Recognition of a ClpX-type ZB domain by an antibody Fv

The site on this ClpX-type ZB domain-containing protein posed a problem of mixed chemistry. A short helix, several strands and their connecting loops placed aliphatic and aromatic side chains beside charged groups and a stretch rich in serine and glycine. A binder had to cover the nonpolar patches without stranding polar groups that water would otherwise satisfy. Every structure and binding effect described here was predicted by computation, and none was measured.

Target sequence: MIKLIKNSELKKTITYQFYGIRCNCCNSTNNVNVLEIRAENSSGGTIIDICDKCLIELKEQIEKLGGDE

Starting Fv: VH: DVQLKQSGSSLVQPSQSLSVTCTVSGFSLTDYFVHWVRQSPGKGLEWLGVIFTNGDTLYNAAFISRLSITKDNSKSQVFFKMNSLQARDTAIYYCARNPGADRLLITMAYWGQGTSVTVSS VL: DIQVTQTPSSLSASLGGKVTITCKTSQDIEKELAWYQHKPGKGPRLLIHYASFLQPGIPSRFSGSGSGRDYSFSISNLEPEDIATYYCLQDYDEYTFGGGTKLEIK

Folding the sequences together gives this model.
């Protein structure tokens, strides 16, 4: 399961109370979103804090994977 | 191996305080958080509170006025204190660690042996 | 405060059968619900987290489902070791156990 939560929609639930604070990439505290990746058949996953600027960069990297070769 | 060892059983008079020490081994309190739960004959399992890795706490609203959870990371100890005990507080009190260091693992998987607390009526 | 209503409070079923236990919450908890097995003299055992994710080492005859405010837990192919009390736990905002379901096998 993959979930991307905008900072404006991030609720301070038990899972997210320590997230959406500082970008893991650039350390920015502005508009920090949450990328949540849960393993479908395991007891774990990861949460990544990612600001809007770094999220645009992620989109560009994904597009490179799907581009014409 | 992961272990949580609790201080022994208590007989408590009404209105007195309960203190339980949970001593942990096989993991660091800077990496995992610890819950407190009780089992009473009439109510089954009740969650009481948690102390997170950074020392922040969250308490069950019904107990917040009389409950204190603290820890000493260097001694690998978590301290549970509850004030103003009454007969309804007779229960087995447990400390419990979250399932793993993975940040999505927020529940309880490793349990202490329990501390039986009897409040005389 | 999130209220959790677990039904039924007790169950009796036959070996090899199937049972289903339900938890309803007072608000949407976005699948932040776990299921526990509790036997006398032992600490509770985590079976399922995030509504449907089976813990490592838990047999696949245990299953969970649901979303929003309505969650279900099932045990198929019941075995004698399944005699226990079962609890749901919401972990969305604070932590709240359901009232428990005592399972007996006749």
């Amino acid at each position: 399961m993959i979930k991307l939560i905008k900072n404006s929609e991030l609720k301070k639930t038990i899972t997210y109370q320590f997230y959406g604070i500082r970008c893991n990439c650039c350390n920015s505290t502005n508009n920090v979103n949450v990328l949540e990746i849960r393993a479908e058949n395991s007891s774990g996953g990861t949460i990544i804090d990612i600001c809007d600027k770094c999220l645009i960069e992620l989109k560009e990297q994904i597009e490179k994977l799907g581009g014409d070769e | 191996d992961v272990q949580l060892k609790q201080s022994g059983s208590s007989l408590v008079q009404p209105s007195q305080s309960l203190s339980v020490t949970c001593t942990v081994s096989g993991f660091s309190l800077t990496d995992y958080f610890v819950h407190w739960v009780r089992q009473s004959p009439g109510k089954g399992l009740e969650w009481l509170g948690v102390i997170f890795t950074n020392g922040d706490t969250l308490y069950n609203a019904a107990f917040i006025s009389r409950l204190s959870i603290t820890k000493d990371n260097s001694k690998s100890q978590v301290f549970f204190k509850m004030n103003s005990l009454q007969a309804r507080d007779t229960a087995i009190y447990y400390c419990a660690r979250n399932p793993g260091a993975d940040r999505l693992l927020i529940t309880m998987a490793y349990w202490g042996q329990g501390t039986s607390v009897t409040v005389s009526s | 405060d999130i209220q959790v209503t677990q039904t039924p409070s007790s169950l009796s079923a036959s070996l090899g059968g199937k049972v289903t236990i339900t938890c309803k919450t007072s608000q949407d908890i976005e699948k932040e619900l776990a299921w526990y097995q509790h036997k006398p003299g032992k600490g509770p055992r985590l079976l399922i987290h995030y509504a449907s994710f089976l813990q490592p080492g838990i047999p696949s005859r245990f299953s969970g489902s649901g979303s929003g405010r309505d969650y279900s837990f099932s045990i198929s192919n019941l075995e004698p070791e399944d005699i226990a009390t079962y609890y749901c736990l919401q972990d969305y905002d604070e932590y709240t156990f359901g009232g428990g379901t005592k399972l007996e096998i006749k």

Residues are numbered sequentially along each chain, without an antibody numbering scheme. Each mutant was made from, and compared with, the best design so far, called the parent.

The VL D91E mutant, altered in CDR-L3, was predicted to be better able to bind the target and became the parent. Both acids only grazed target Ile14, and the changes lay elsewhere. VH Leu104 gained contact with target Gly44, VL Phe53 reached target Asn41, and VL His49 formed a hydrogen bond to target Ser43, while VL Glu32 lost its salt bridge to target Arg38. The extra methylene may have acted indirectly, by adjusting how the Fv sat.

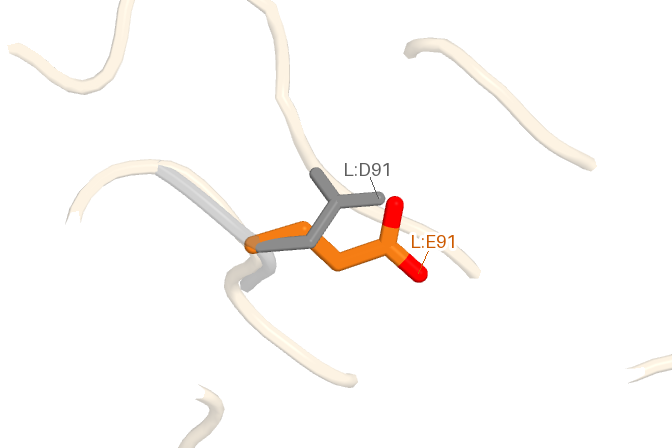
VL D91E, with no target residue near enough to draw; in the close-ups the old side chain is gray, the new one orange and target residues blue. Each close-up shows one of several predicted models, with close polar atoms joined by dashes; a bond that most other predictions lack is treated as absent in the text.

Modelling indicated that VL F53T, Y92N and Y95R together greatly weakened the interface. In the parent, Phe53 of CDR-L2 lay against target Met1, Arg38 and Asn41 to Ser43. In CDR-L3, Tyr92 rested on target Thr13 and made a main-chain hydrogen bond with target Ile14, which Tyr95 also contacted. The mutant could not be placed reliably, and the loss could not be assigned to any one missing ring.

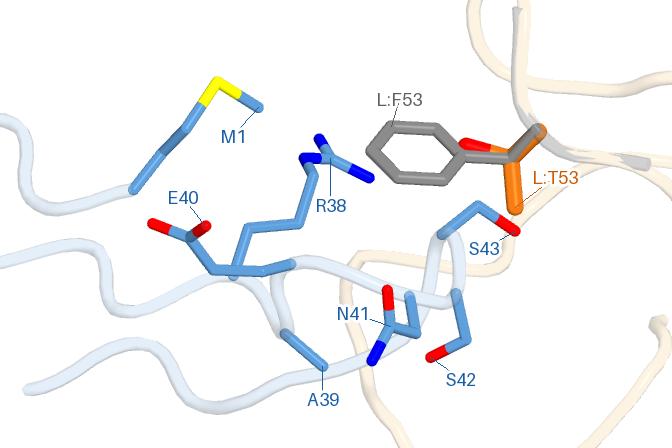
VL F53T, overlaid on the parent's pose, beside target Met1 and Arg38 to Ser43.

For VL F53L alone, the prediction was weaker binding. Leucine kept target Ser42 and Ser43 but lost target Met1, Arg38 and Asn41. Hydrophobicity was evidently insufficient, and a broad, flat ring was probably needed to span the strand and loop residues.

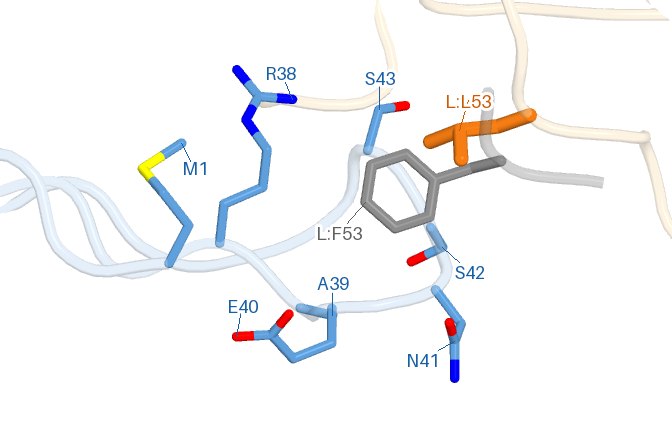
VL F53L beside target Met1 and Arg38 to Ser43.

VH R103V, in CDR-H3, pushed predicted binding upward and was carried forward. Arginine had lain against target Tyr19, whereas valine kept that contact and added target Thr46 and Ile47. A short, branched side chain seemed to fit this largely nonpolar patch better than a long, charged one.

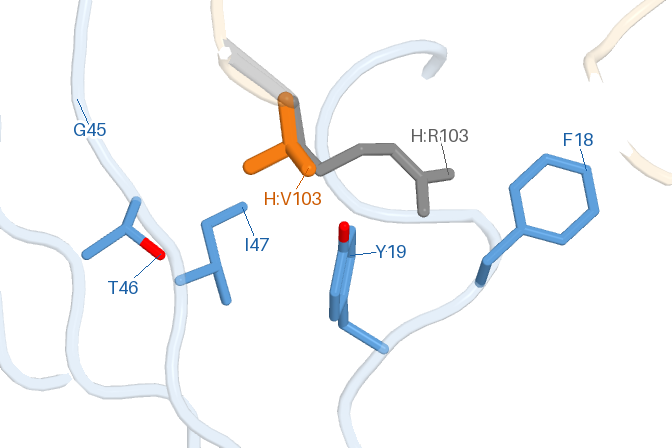
VH R103V with target Phe18, Tyr19, Gly45, Thr46 and Ile47.

Bearing VH L58N in CDR-H2, the Fv was computed to bind with essentially unchanged strength, and the parent was retained. Leucine and asparagine each only brushed target Ile14, so polarity presumably mattered little at this edge.

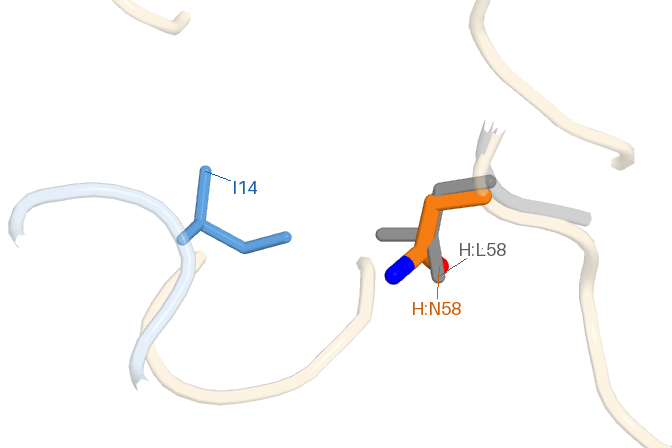
VH L58N near target Ile14.

The VL E94L mutant was expected to bind about as well as the parent and was not adopted. This CDR-L3 position stayed at the fringe of target Ile14, apparently too distant for leucine to bury useful surface.

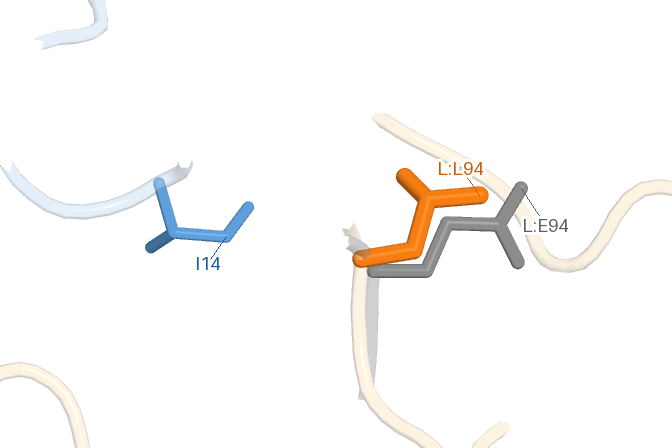
VL E94L near target Ile14.

VH D31S, in CDR-H1, was predicted to leave the Fv just as able to bind, and the parent again stood. Neither residue made a persistent contact with the target, consistent with a dispensable charge.

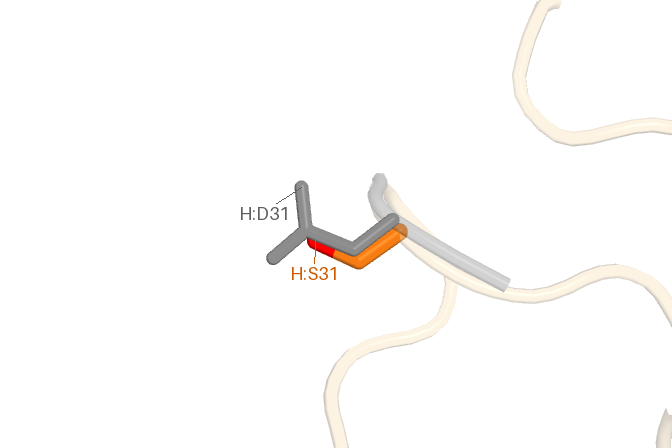
VH D31S, with no target residue near enough to draw.

According to the model, VL E91M weakened the interface severely. Methionine gave up the marginal contact with target Ile14, and VH Leu105 lost target Gly44, although the salt bridge between VL Glu32 and target Arg38 returned. These small shifts did not explain so large an effect. The carboxylate at VL position 91 may have helped organize the binding loops.

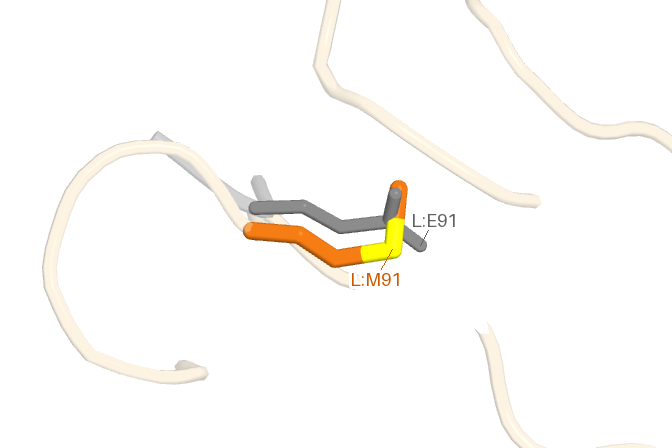
VL E91M, with no target residue near enough to draw.

For VH N54V and D102S combined with VL Y50I, the forecast was poorer binding. In CDR-H2, Val54 lost the slight contact of asparagine with target Phe18, and nearby VH Phe52 lost target Gln17. In CDR-H3, Ser102 kept the hydrogen bond to the target Gly45 backbone but lacked the packing of aspartate against target Gly44 and Gly45. In CDR-L2, Ile50 still met target Arg38 but could not reproduce tyrosine's hydrogen bond to target Lys3. Any of these losses could have contributed.

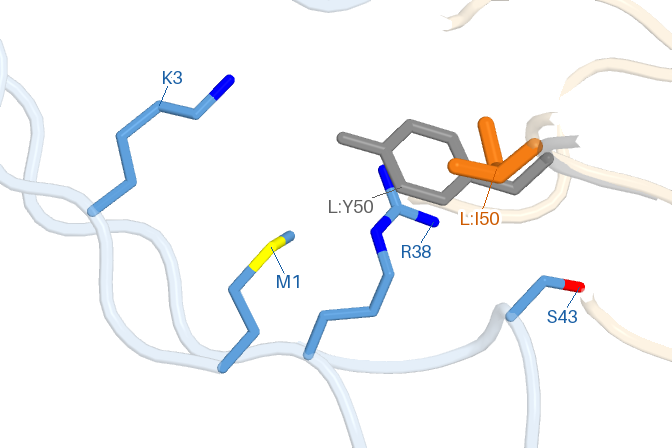
VL Y50I with target Met1, Lys3, Arg38 and Ser43.

VH V103F drove predicted binding sharply downward. Phenylalanine contacted target Tyr19 but, like the original arginine, missed target Thr46 and Ile47. The patch appeared to select for shape as well as hydrophobicity, with the rigid ring probably too bulky to settle into it.

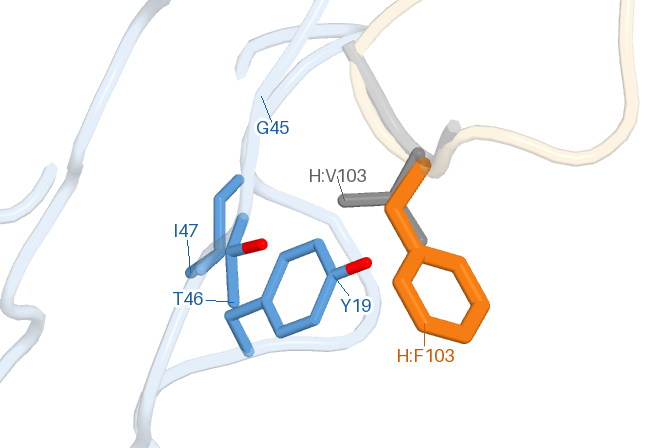
VH V103F with target Tyr19, Gly45, Thr46 and Ile47.

With VH D31S, VH D56N and VL E94L together, the Fv had about the same computed affinity, and the parent was kept. In CDR-H2, Asn56 lay against target Phe18 as aspartate had, suggesting that this contact did not need a charge. VH Ser31 remained off the target, and VL Leu94 only skimmed target Ile14.

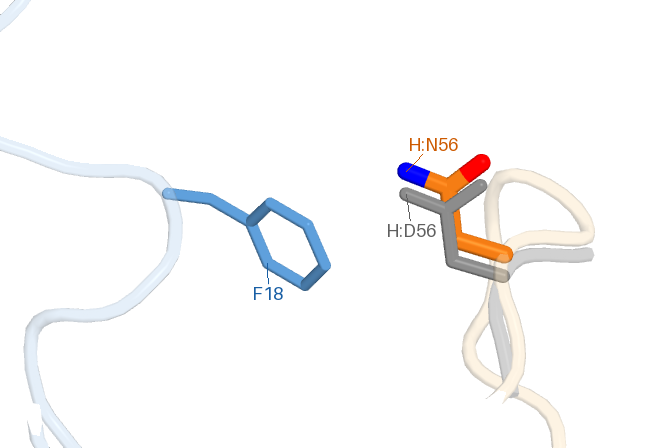
VH D56N beside target Phe18.

The mutant combining VH F52M, VH N54E and VL Y50V was expected to bind less avidly than the parent. In CDR-H2, Met52 held target Phe18 but lost target Gln17, and Glu54 made no lasting contact. VL Val50 met target Arg38 and Ser43 but lacked the hydrogen bond to target Lys3. The removal of either aromatic ring was a plausible cause, though neither was isolated here.

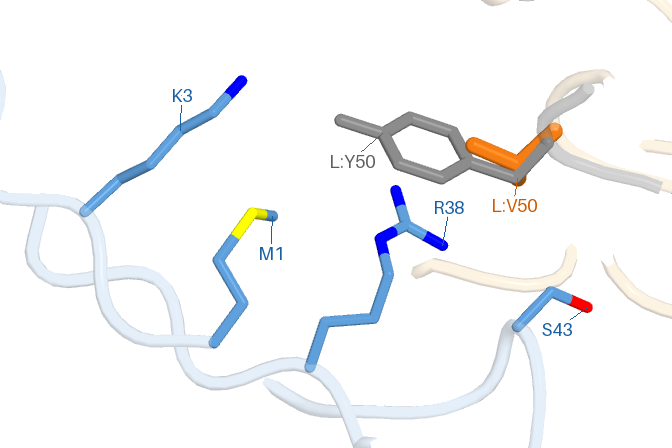
VL Y50V with target Met1, Lys3, Arg38 and Ser43.

VH D31S, VH F52W and VL E94L together were predicted to leave the Fv better able to bind, and all were carried forward. VH Trp52 kept phenylalanine's contacts with target Gln17 and Phe18 and extended to target Ile14. VH Ser31 and VL Leu94 remained peripheral and had each been neutral alone, so the larger indole surface was the likely source of the gain.

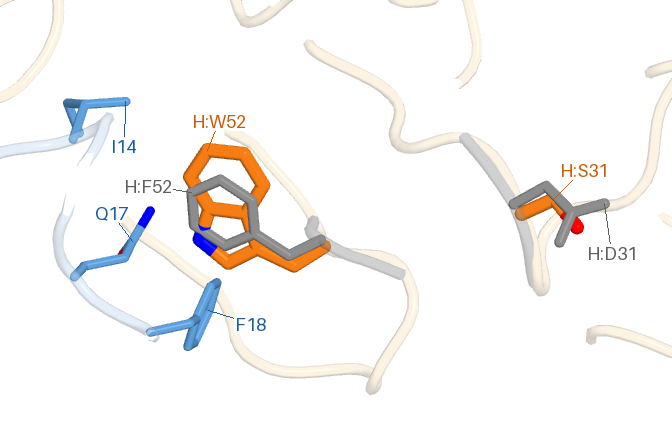
VH F52W and D31S, with target Ile14, Gln17 and Phe18.

Modelling showed the reversion VH V103R weakening the interface. Arginine lay against target Tyr19 and formed a hydrogen bond to it, but relinquished target Thr46 and Ile47. A solvent-accessible hydrogen bond apparently did not repay the lost packing.

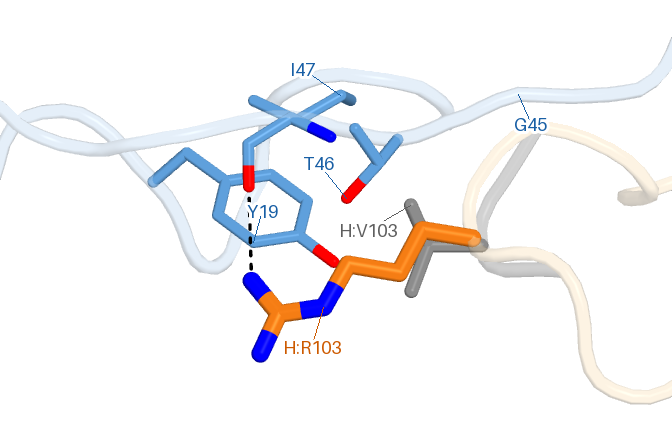
VH V103R with target Tyr19, Gly45, Thr46 and Ile47.

For VL F53L in the current parent, the prediction was much weaker binding. Leucine retained target Met1 and Ser42, with a backbone hydrogen bond to the latter, but lost target Arg38, Asn41 and Ser43. VL His49 also lost its hydrogen bond to target Ser43, and VH Val103 its contact with target Thr46. The ring may therefore have steadied the pose beyond its immediate neighbours.

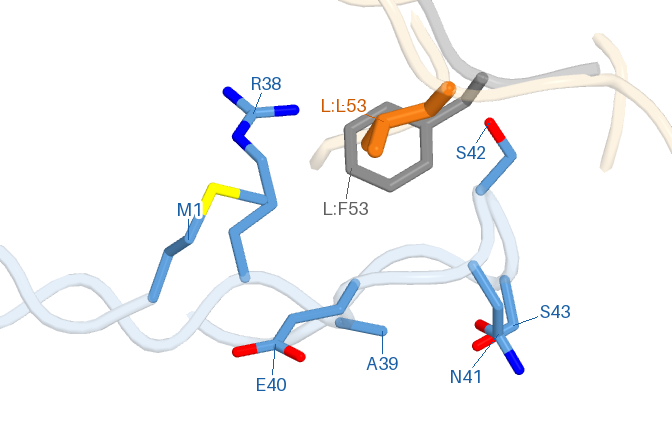
VL F53L beside target Met1 and Arg38 to Ser43.

VH W52V lowered computed binding steeply. Valine reached target Phe18 but neither Ile14 nor Gln17 on the target helix, while VL Phe53 exchanged target Met1 for Glu40. The side chain that suited VH position 103 was probably too short to span this wider surface.

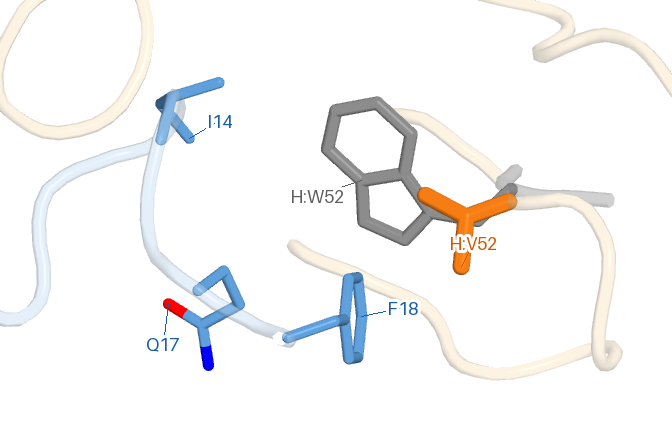
VH W52V with target Ile14, Gln17 and Phe18.

Bearing VL Q55R in CDR-L2, the Fv was predicted to bind less strongly. Arginine lost glutamine's glancing contact with target Ser43, although VL Tyr50 gained target Met1 and VL Phe53 gained target Glu40. The contacts offered no clear explanation.

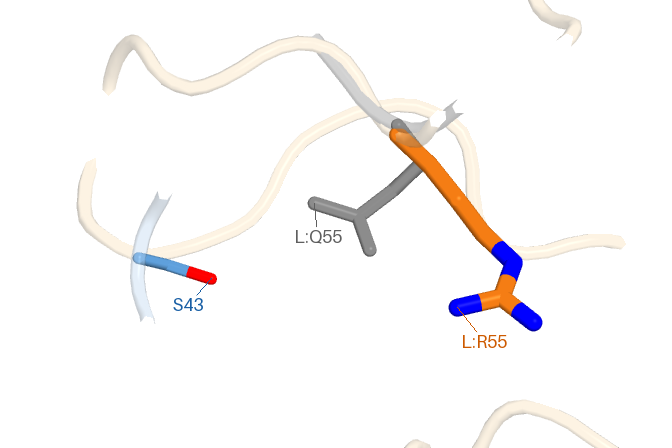
VL Q55R near target Ser43.

The VL F53L, Y92R and D93T mutant was expected to bind far less avidly than the parent. No dependable pose emerged. It replaced the broadly engaged Phe53, the Tyr92 that lay against target Thr13, and a CDR-L3 aspartate at the margin of target Ile14. F53L had been very costly alone in this parent, so the effects of the other substitutions remained unresolved.

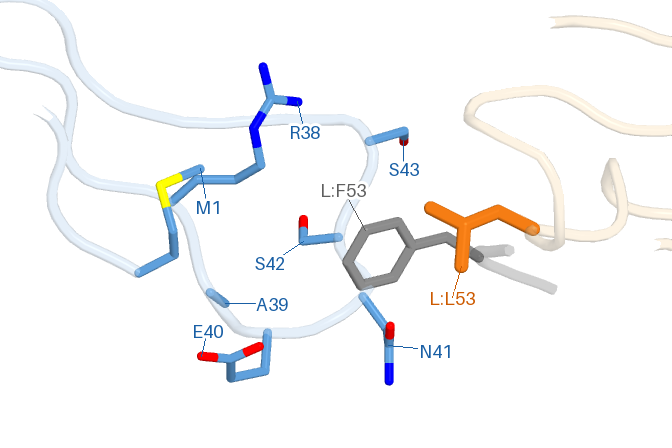
VL F53L beside target Met1 and Arg38 to Ser43.

The best design overall carried VH D31S, F52W and R103V with VL D91E and E94L. It was predicted to bind far better than the starting Fv, although its modelled interface was only moderately certain.

Final Fv: VH: DVQLKQSGSSLVQPSQSLSVTCTVSGFSLTSYFVHWVRQSPGKGLEWLGVIWTNGDTLYNAAFISRLSITKDNSKSQVFFKMNSLQARDTAIYYCARNPGADVLLITMAYWGQGTSVTVSS VL: DIQVTQTPSSLSASLGGKVTITCKTSQDIEKELAWYQHKPGKGPRLLIHYASFLQPGIPSRFSGSGSGRDYSFSISNLEPEDIATYYCLQEYDLYTFGGGTKLEIK

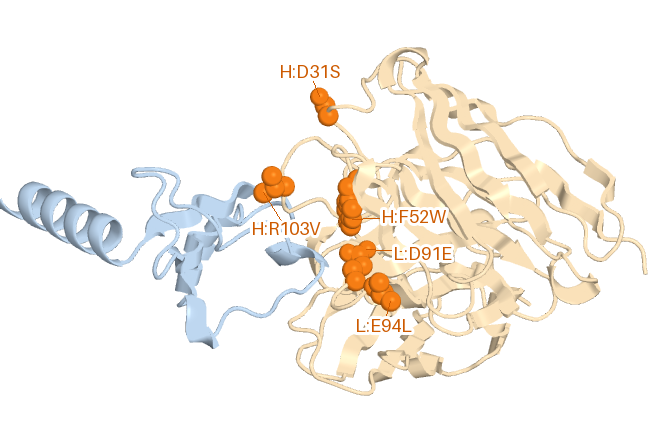
The final complex, with the target pale blue, the Fv pale orange and side chains that differ from the start as orange spheres.

The predictions favored side chains matched in shape to each patch. They favored a large aromatic at VH 52 across target Ile14, Gln17 and Phe18, a compact branched residue at VH 103 against target Tyr19, Thr46 and Ile47, and phenylalanine at VL 53 over target Met1, Arg38 and the Asn41 to Ser43 loop. Glutamate was preferred at VL 91, probably for indirect reasons.

The remaining interface was either untested or changed only in combinations. VH Asp102 bonded to the target Gly45 backbone, while VH Leu104, Leu105 and Ile106 supplied aliphatic packing. VL Glu32 and the framework residue VL His49 made hydrogen bonds to target Thr15 and Ser43, and VL Tyr50, Tyr92 and Tyr95 covered target Arg38, Thr13 and Ile14. VH 31, 56 and 58 and VL 94 tolerated the changes tried. The predictions disfavored smaller replacements for the rings at VH 52 and VL 53, long or bulky residues at VH 103, methionine at VL 91 and arginine at VL 55.